# Shaping a minibinder against GreA

The target is transcription elongation factor GreA from Candidatus Phytoplasma phoenicium, possibly just one domain of it.

Target sequence: MQNILKNVKIIFTSSENKKIYIGKTVYLKFLNTSEPNQLVYLVGALEADPFENKISIESPLGQSLKGCEAGDQVLVKTEKGKNFKVEILKVE

Starting design: SSIPTLYAILLRAAREGGPFHGRAIIEHPPVARRILIVLEAFSLDFLSREEAVRILRRVVEENVKSPEDRRALFIAALRALDEMEKNQ

Structure prediction before any mutation:
């Protein structure tokens, strides 16, 4: 048990905590639209829930955010809608 | 898209299925609002179409008792998705 807990703490303090992946909370600013800033939770496809701001990592937005960090500006391209740009304000 | 615009799309899509479908939207305001939230998330690419359809089905099944109203609301929502894809 103690070794597992130590390893968990090391993971939580690693520089990978800056990058967006499933499980992260992300603060977004929309740059090319009139949408207000959004707080979103990245989840798996079956857990997507727009009523709780849970965005699937497999959605067009989720895929565009994957691996990015705070300060990045990301162009989201999709076939069904206009391309739009977001700025990542914070990742937790 | 704004909520008033999405509501107009939803209601127009429902009425293409007949007057019963339009009435189902008008008679279930809380469910219509939840459908609009899903449509807005889809328009922002927060959801793939498959995810949107799954969530829309859950919304009507969990919140509408009448099987006929569930079907009408679900079909209207699907037509609204199709319309949004055509417009963008």
């Amino acid at each position: 048990m103690q070794n597992i807990l130590k390893n968990v703490k090391i993971i939580f303090t690693s520089s990978e905590n800056k990058k967006i992946y499933i499980g992260k909370t992300v603060y977004l600013k929309f740059l090319n639209t009139s949408e207000p800033n959004q707080l979103v939770y990245l989840v798996g496809a079956l857990e997507a829930d727009p009523f709780e701001n849970k965005i699937s990592i497999e959605s067009p937005l989720g895929q565009s955010l994957k691996g990015c960090e705070a300060g990045d500006q990301v162009l989201v391209k999709t076939e069904k809608g206009k391309n739009f740009k977001v700025e990542i304000l914070k990742v937790e | 898209s704004s909520i008033p615009t999405l509501y107009a799309i939803l209601l127009r899509a429902a009425r293409e299925g007949g007057p019963f479908h339009g009435r189902a939207i008008i008679e279930h305001p809380p469910v219509a609002r939840r459908i609009l939230i899903v449509l807005e998330a889809f328009s922002l690419d927060f959801l793939s179409r498959e995810e949107a359809v799954r969530i829309l089905r859950r919304v009507v099944e969990e919140n509408v008792k009448s099987p006929e109203d569930r079907r009408a609301l679900f079909i209207a929502a699907l037509r609204a998705l199709d319309e949004m894809e055509k417009n963008q």

This 88-residue binder meets the target mainly through helices 3 and 4 and the loop between them. Nonpolar helix side chains gather around target P50 and F51, while the loop forms a backbone hydrogen bond with target L61.

Every structure here, and every gain, loss or tie, is computed rather than measured. Each mutant is made from, and compared with, the best design so far, called the working design. Changes always refer to binder residues.

## The flanking helices

Binder S43, in helix 3, has no lasting contact with the target. What would you expect S43A to do to binding? Probably nothing: the prediction is about level, so S43 stays. The alanine only grazes target K80, which suggests the serine hydroxyl matters little.

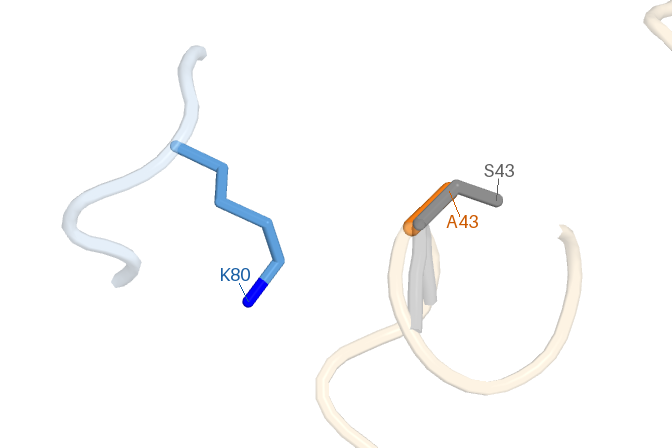
S43A near target K80, with the old side chain in gray, the new one in orange and the target in blue. In every panel, a dashed line is a polar contact in that particular model; the discussion ignores those that don't recur across predictions.

Binder L44 in helix 3 leans on target E35, and binder E51 in helix 4 hydrogen-bonds to target S56. Is L44A+E51A an upgrade? No, it is a predicted downgrade, with no reliable placement on the target. Alanine offers neither leucine's bulk nor glutamate's hydrogen bond, and either loss could be responsible.

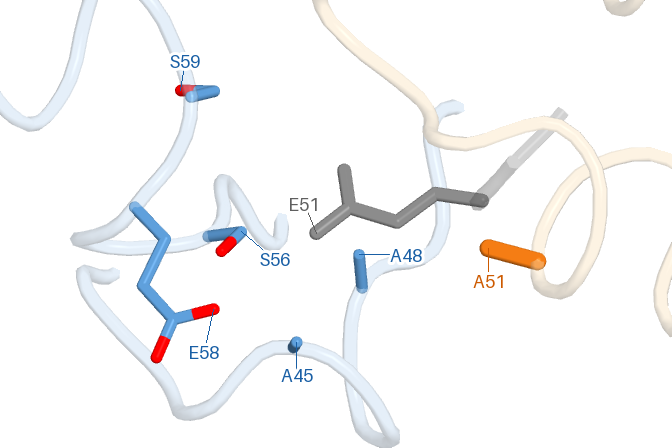
E51A with target A45, A48, S56, E58 and S59.

Binder I37 in helix 3 rests against target F51, and binder R58 in helix 4 brushes target D49. Should I37W+R58N keep, gain or lose binding? It is predicted to lose binding, and its bound position is uncertain. Tryptophan may crowd target F51, or asparagine may give up a useful attraction to the aspartate.

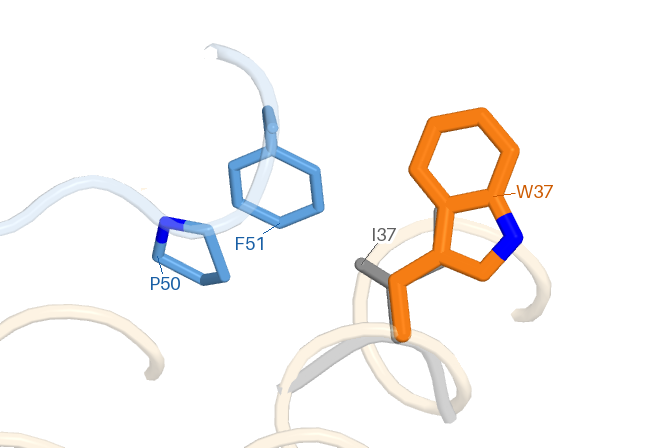
I37W with target P50 and F51.

Binder F42 in helix 3 lies against target K80, and binder I55 in helix 4 touches target A48 and P50. What does F42W+I55V do to the complex? It strengthens it in the prediction and becomes the working design. W42 keeps the contact with target K80 and adds a hydrogen bond involving the backbone, while V55 retains target P50. Binder E51 now reaches target A48, and binder R58 forms a salt bridge with target D49. The smaller valine may let helix 4 settle closer, though this mutant cannot apportion the credit.

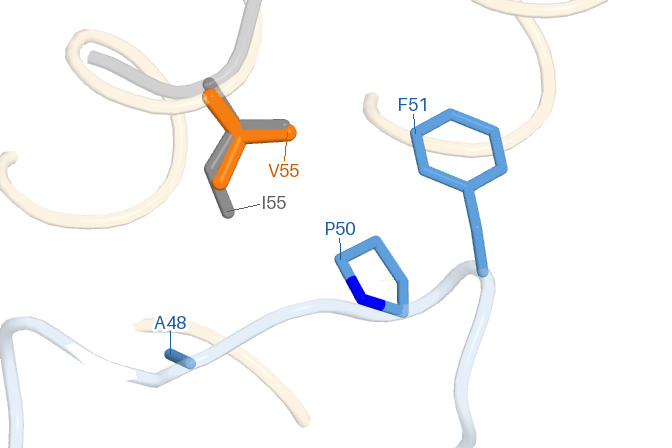
I55V with target A48, P50 and F51.

## The connecting loop and its neighbours

Binder F46, in the loop, nestles among target F30, I55 and L61. Binder R54, in helix 4, hydrogen-bonds to the backbone of target A45 and touches target L46. How would you rate F46V+R54V? Very harmful, by prediction, and no dependable complex emerges. Valine is probably too short for either job, and its side chain cannot hydrogen-bond.

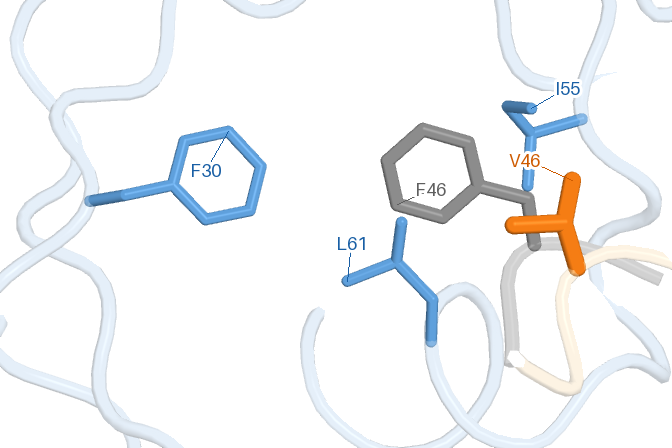
F46V with target F30, I55 and L61.

Binder S48, in the loop, just skims target S59 and P60. What does S48T do to binding? It enhances predicted binding and joins the working design. T48 sits against target E58, binder V55 gains target F51, and binder Q88 hydrogen-bonds to the backbone of target K80. The added methyl group plausibly fills a small gap while the hydroxyl is preserved.

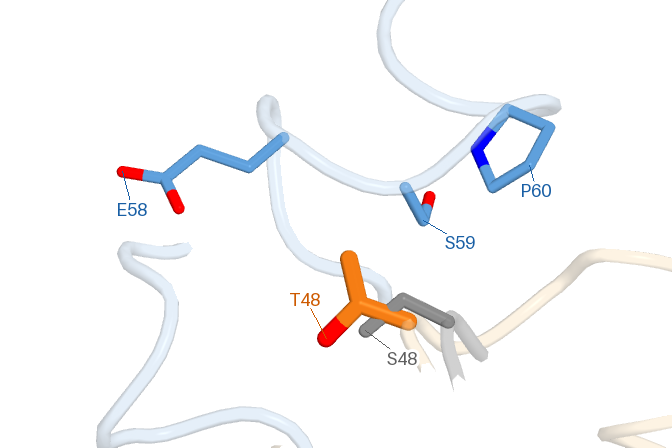
S48T with target E58, S59 and P60.

Binder L47, also in the loop, rests on target P50. What might L47F do to binding strength? The model expects it to weaken binding, so leucine stays. The ring touches target A48, D49 and P50, but binder A41 loses target P50 and binder V55 loses target F51. A bulkier residue may gain contacts for itself while pushing its neighbours away.

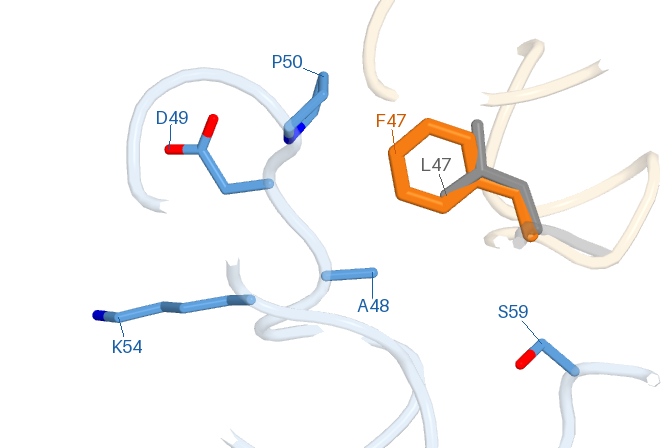
L47F with target A48, D49, P50, K54 and S59.

Is L47R, replacing the same leucine against target P50, an upgrade? No, it is a steep predicted downgrade, without a trustworthy bound arrangement. Arginine probably forces a charge into a snug, nonpolar spot, a cost that nearby target D49 does not seem to repay.

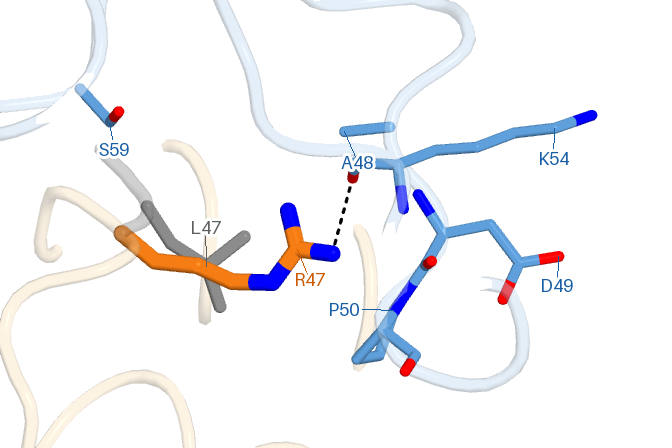
L47R with target A48, D49, P50, K54 and S59.

Binder W42 lies along target K80. Should restoring phenylalanine with W42F keep, gain or lose binding? It is expected to lose binding, so tryptophan stays. F42 still touches target K80, so the contacts do not explain the difference. The reversal does suggest that tryptophan contributed to the earlier paired gain, perhaps through its broader ring.

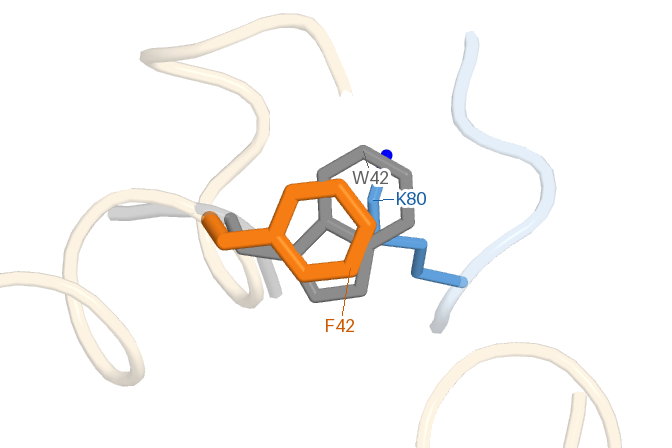
W42F with target K80.

Binder L47 touches target P50, and binder V55 touches both target P50 and F51. What does L47Q+V55A do to the complex? It weakens the modelled complex and is set aside. Q47 only skims target P50, S59 and P60, A55 keeps P50 alone, and binder A41 loses P50. Binder residues 44 to 46 pick up other contacts, which apparently cannot make up for the thinner nonpolar cover.

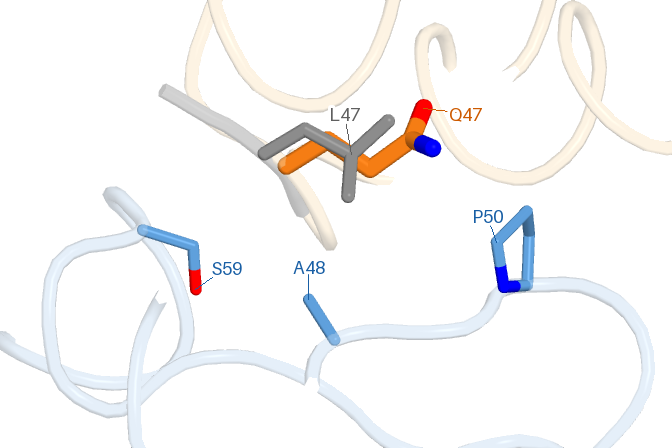
L47Q with target A48, P50 and S59.

## Helix edges and nonpolar patches

Binder E40, in helix 3, sits near the like-charged target E35, while binder R54 holds the backbone of target A45 and touches target L46. How would you rate E40L+R54K? Strongly harmful, according to the prediction. L40 finds no stable partner, and K54 keeps target L46 but drops the hydrogen bond. Binder T48 and V55 also lose target E58 and F51, respectively. Arginine's longer, forked end may be what anchors helix 4, although E40L could share the blame.

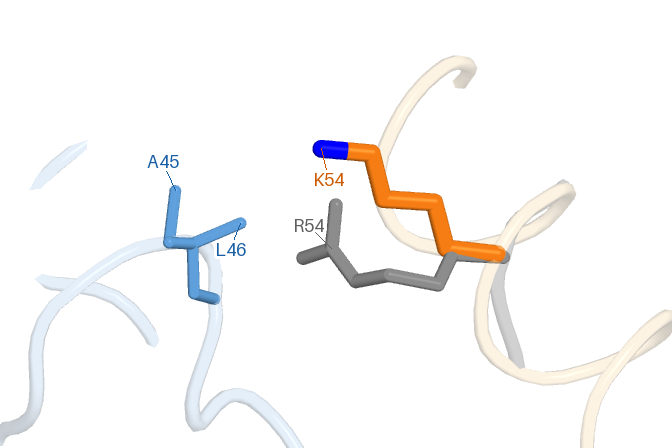
R54K with target A45 and L46.

Binder W42 meets target K80, and binder V55 meets target P50 and F51. What does W42Y+V55Y do to binding? It badly impairs predicted binding and leaves the binder's placement unresolved. Tyrosine may be too large for the space valine occupies, and it may also be a poor substitute for tryptophan.

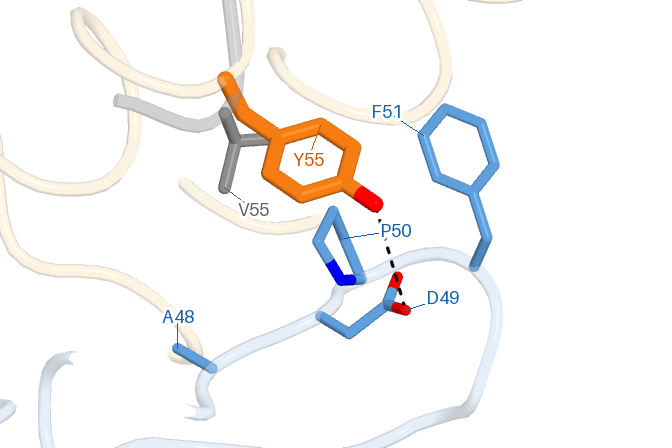
V55Y with target A48, D49, P50 and F51.

Binder F46 contacts target F30, I55 and L61. What would you expect from F46I? Probably weaker binding, the prediction says, so F46 remains. Of those partners the isoleucine keeps only target I55, though it adds a backbone hydrogen bond to target S59. Binder D45 now lies near the like-charged target E79, and binder T48 loses target E58. A short side chain that branches near the backbone seems to lack the reach for this site.

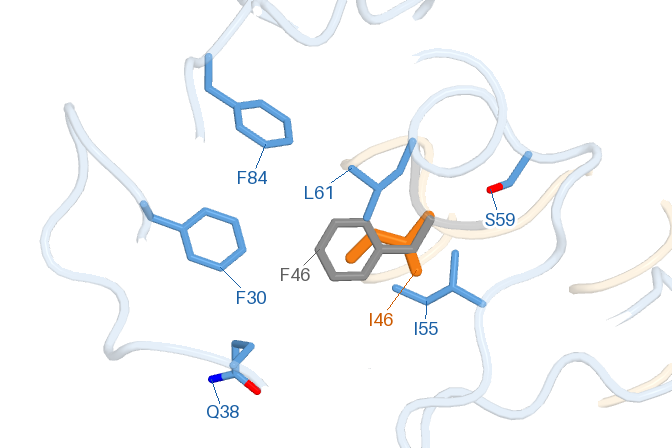
F46I with target F30, Q38, I55, S59, L61 and F84.

Binder I37 touches target F51, and binder L47 touches target P50. Is I37S+L47M an upgrade? No, it is a predicted sideways move and is not carried forward. Both new residues keep those partners, though binder Q88 loses its hydrogen bond to target K80. Methionine seems a reasonable nonpolar stand-in for leucine, and position 37 appears to tolerate a small residue.

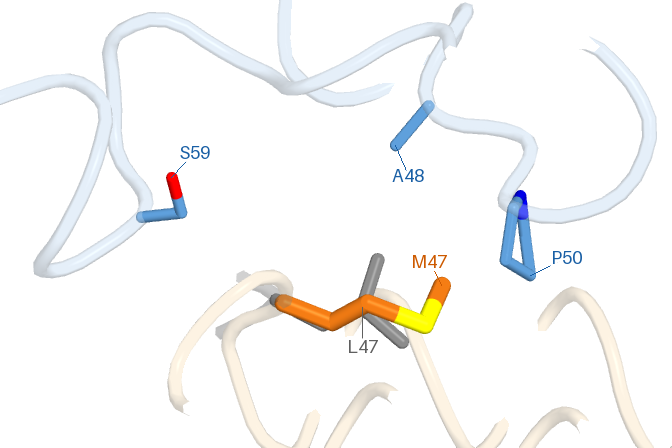
L47M with target A48, P50 and S59.

## The loop beside target L61

Binder D45 touches target P60 and T78, forms a salt bridge with target K80 and pairs backbones with target L61. Binder E61, in helix 4, has no regular partner. Should D45G+E61R keep, gain or lose binding? It is predicted to gain binding and becomes the working design.

G45 keeps only the backbone bond, and R61 stays clear of the target. Binder W42 loses target K80, binder Q88 loses its hydrogen bond there, and binder V55 loses target F51, while binder E85 approaches the like-charged target E79. These contacts do not explain the gain. Glycine may relax the loop, or the binder's less negative charge may suit this acid-rich surface.

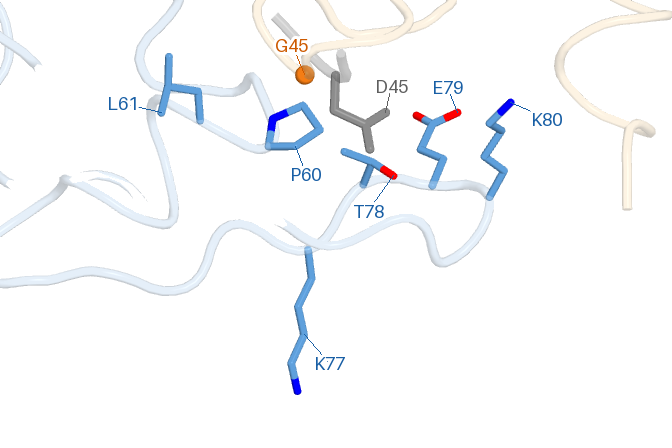
D45G with target P60, L61, K77, T78, E79 and K80.

Binder S2, near the N-terminus, makes no sustained contact, while binder F46 now touches target F30, Q38, I55 and L61. What does S2N+F46K do to the complex? It strengthens the predicted complex, and both changes are kept. N2 stays off the interface, while K46 lies along target I55 and hydrogen-bonds to target Q38 and N53. Binder L44 gains target F84 as binder A41 loses target P50. Lysine probably has the reach that valine and isoleucine lack, plus a tip suited to the two amides, though its effect is not isolated.

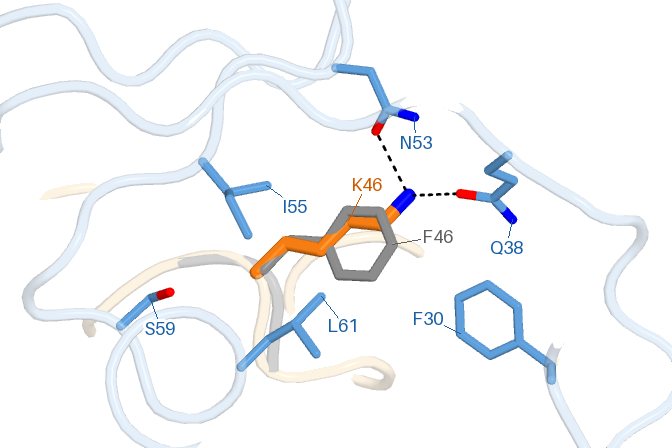
F46K with target F30, Q38, N53, I55, S59 and L61.

## What this surface asks of a binder

The best design overall carries S2N+F42W+D45G+F46K+S48T+I55V+E61R. It is predicted to bind far better than the starting design, and its interface is modelled with confidence.

Final design: SNIPTLYAILLRAAREGGPFHGRAIIEHPPVARRILIVLEAWSLGKLTREEAVRVLRRVVRENVKSPEDRRALFIAALRALDEMEKNQ

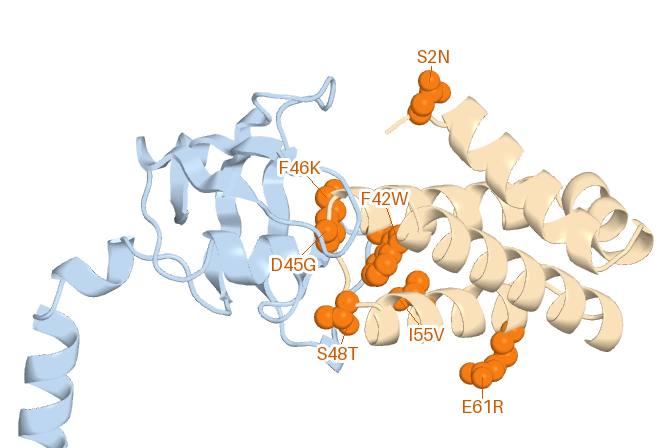
The final complex, with the target in pale blue, the binder in pale orange and side chains that differ from the start as orange spheres.

The predictions favor close cover of target P50 by binder L47 and V55, and of target F51 by binder R34, I37, V38 and V59. Position 47 suits leucine or perhaps methionine, and position 55 a compact nonpolar residue.

In the loop, they favor G45 pairing backbones with target L61, a long K46 reaching past target I55 to Q38 and N53, and T48 against target E58. On the helices, they support keeping binder L44 against target E35 and F84, binder E51 bonded to target S56, and binder R54 bonded to the backbone of target A45. Tryptophan is preferred at binder position 42 where tested, although its target contact is absent from the final model.

The predictions disfavor aromatic or charged residues at binder position 47 and short, branched ones at 46. On the weaker evidence of paired changes, they also argue against glutamine at 47, large rings at 37 or 55, and replacing R54.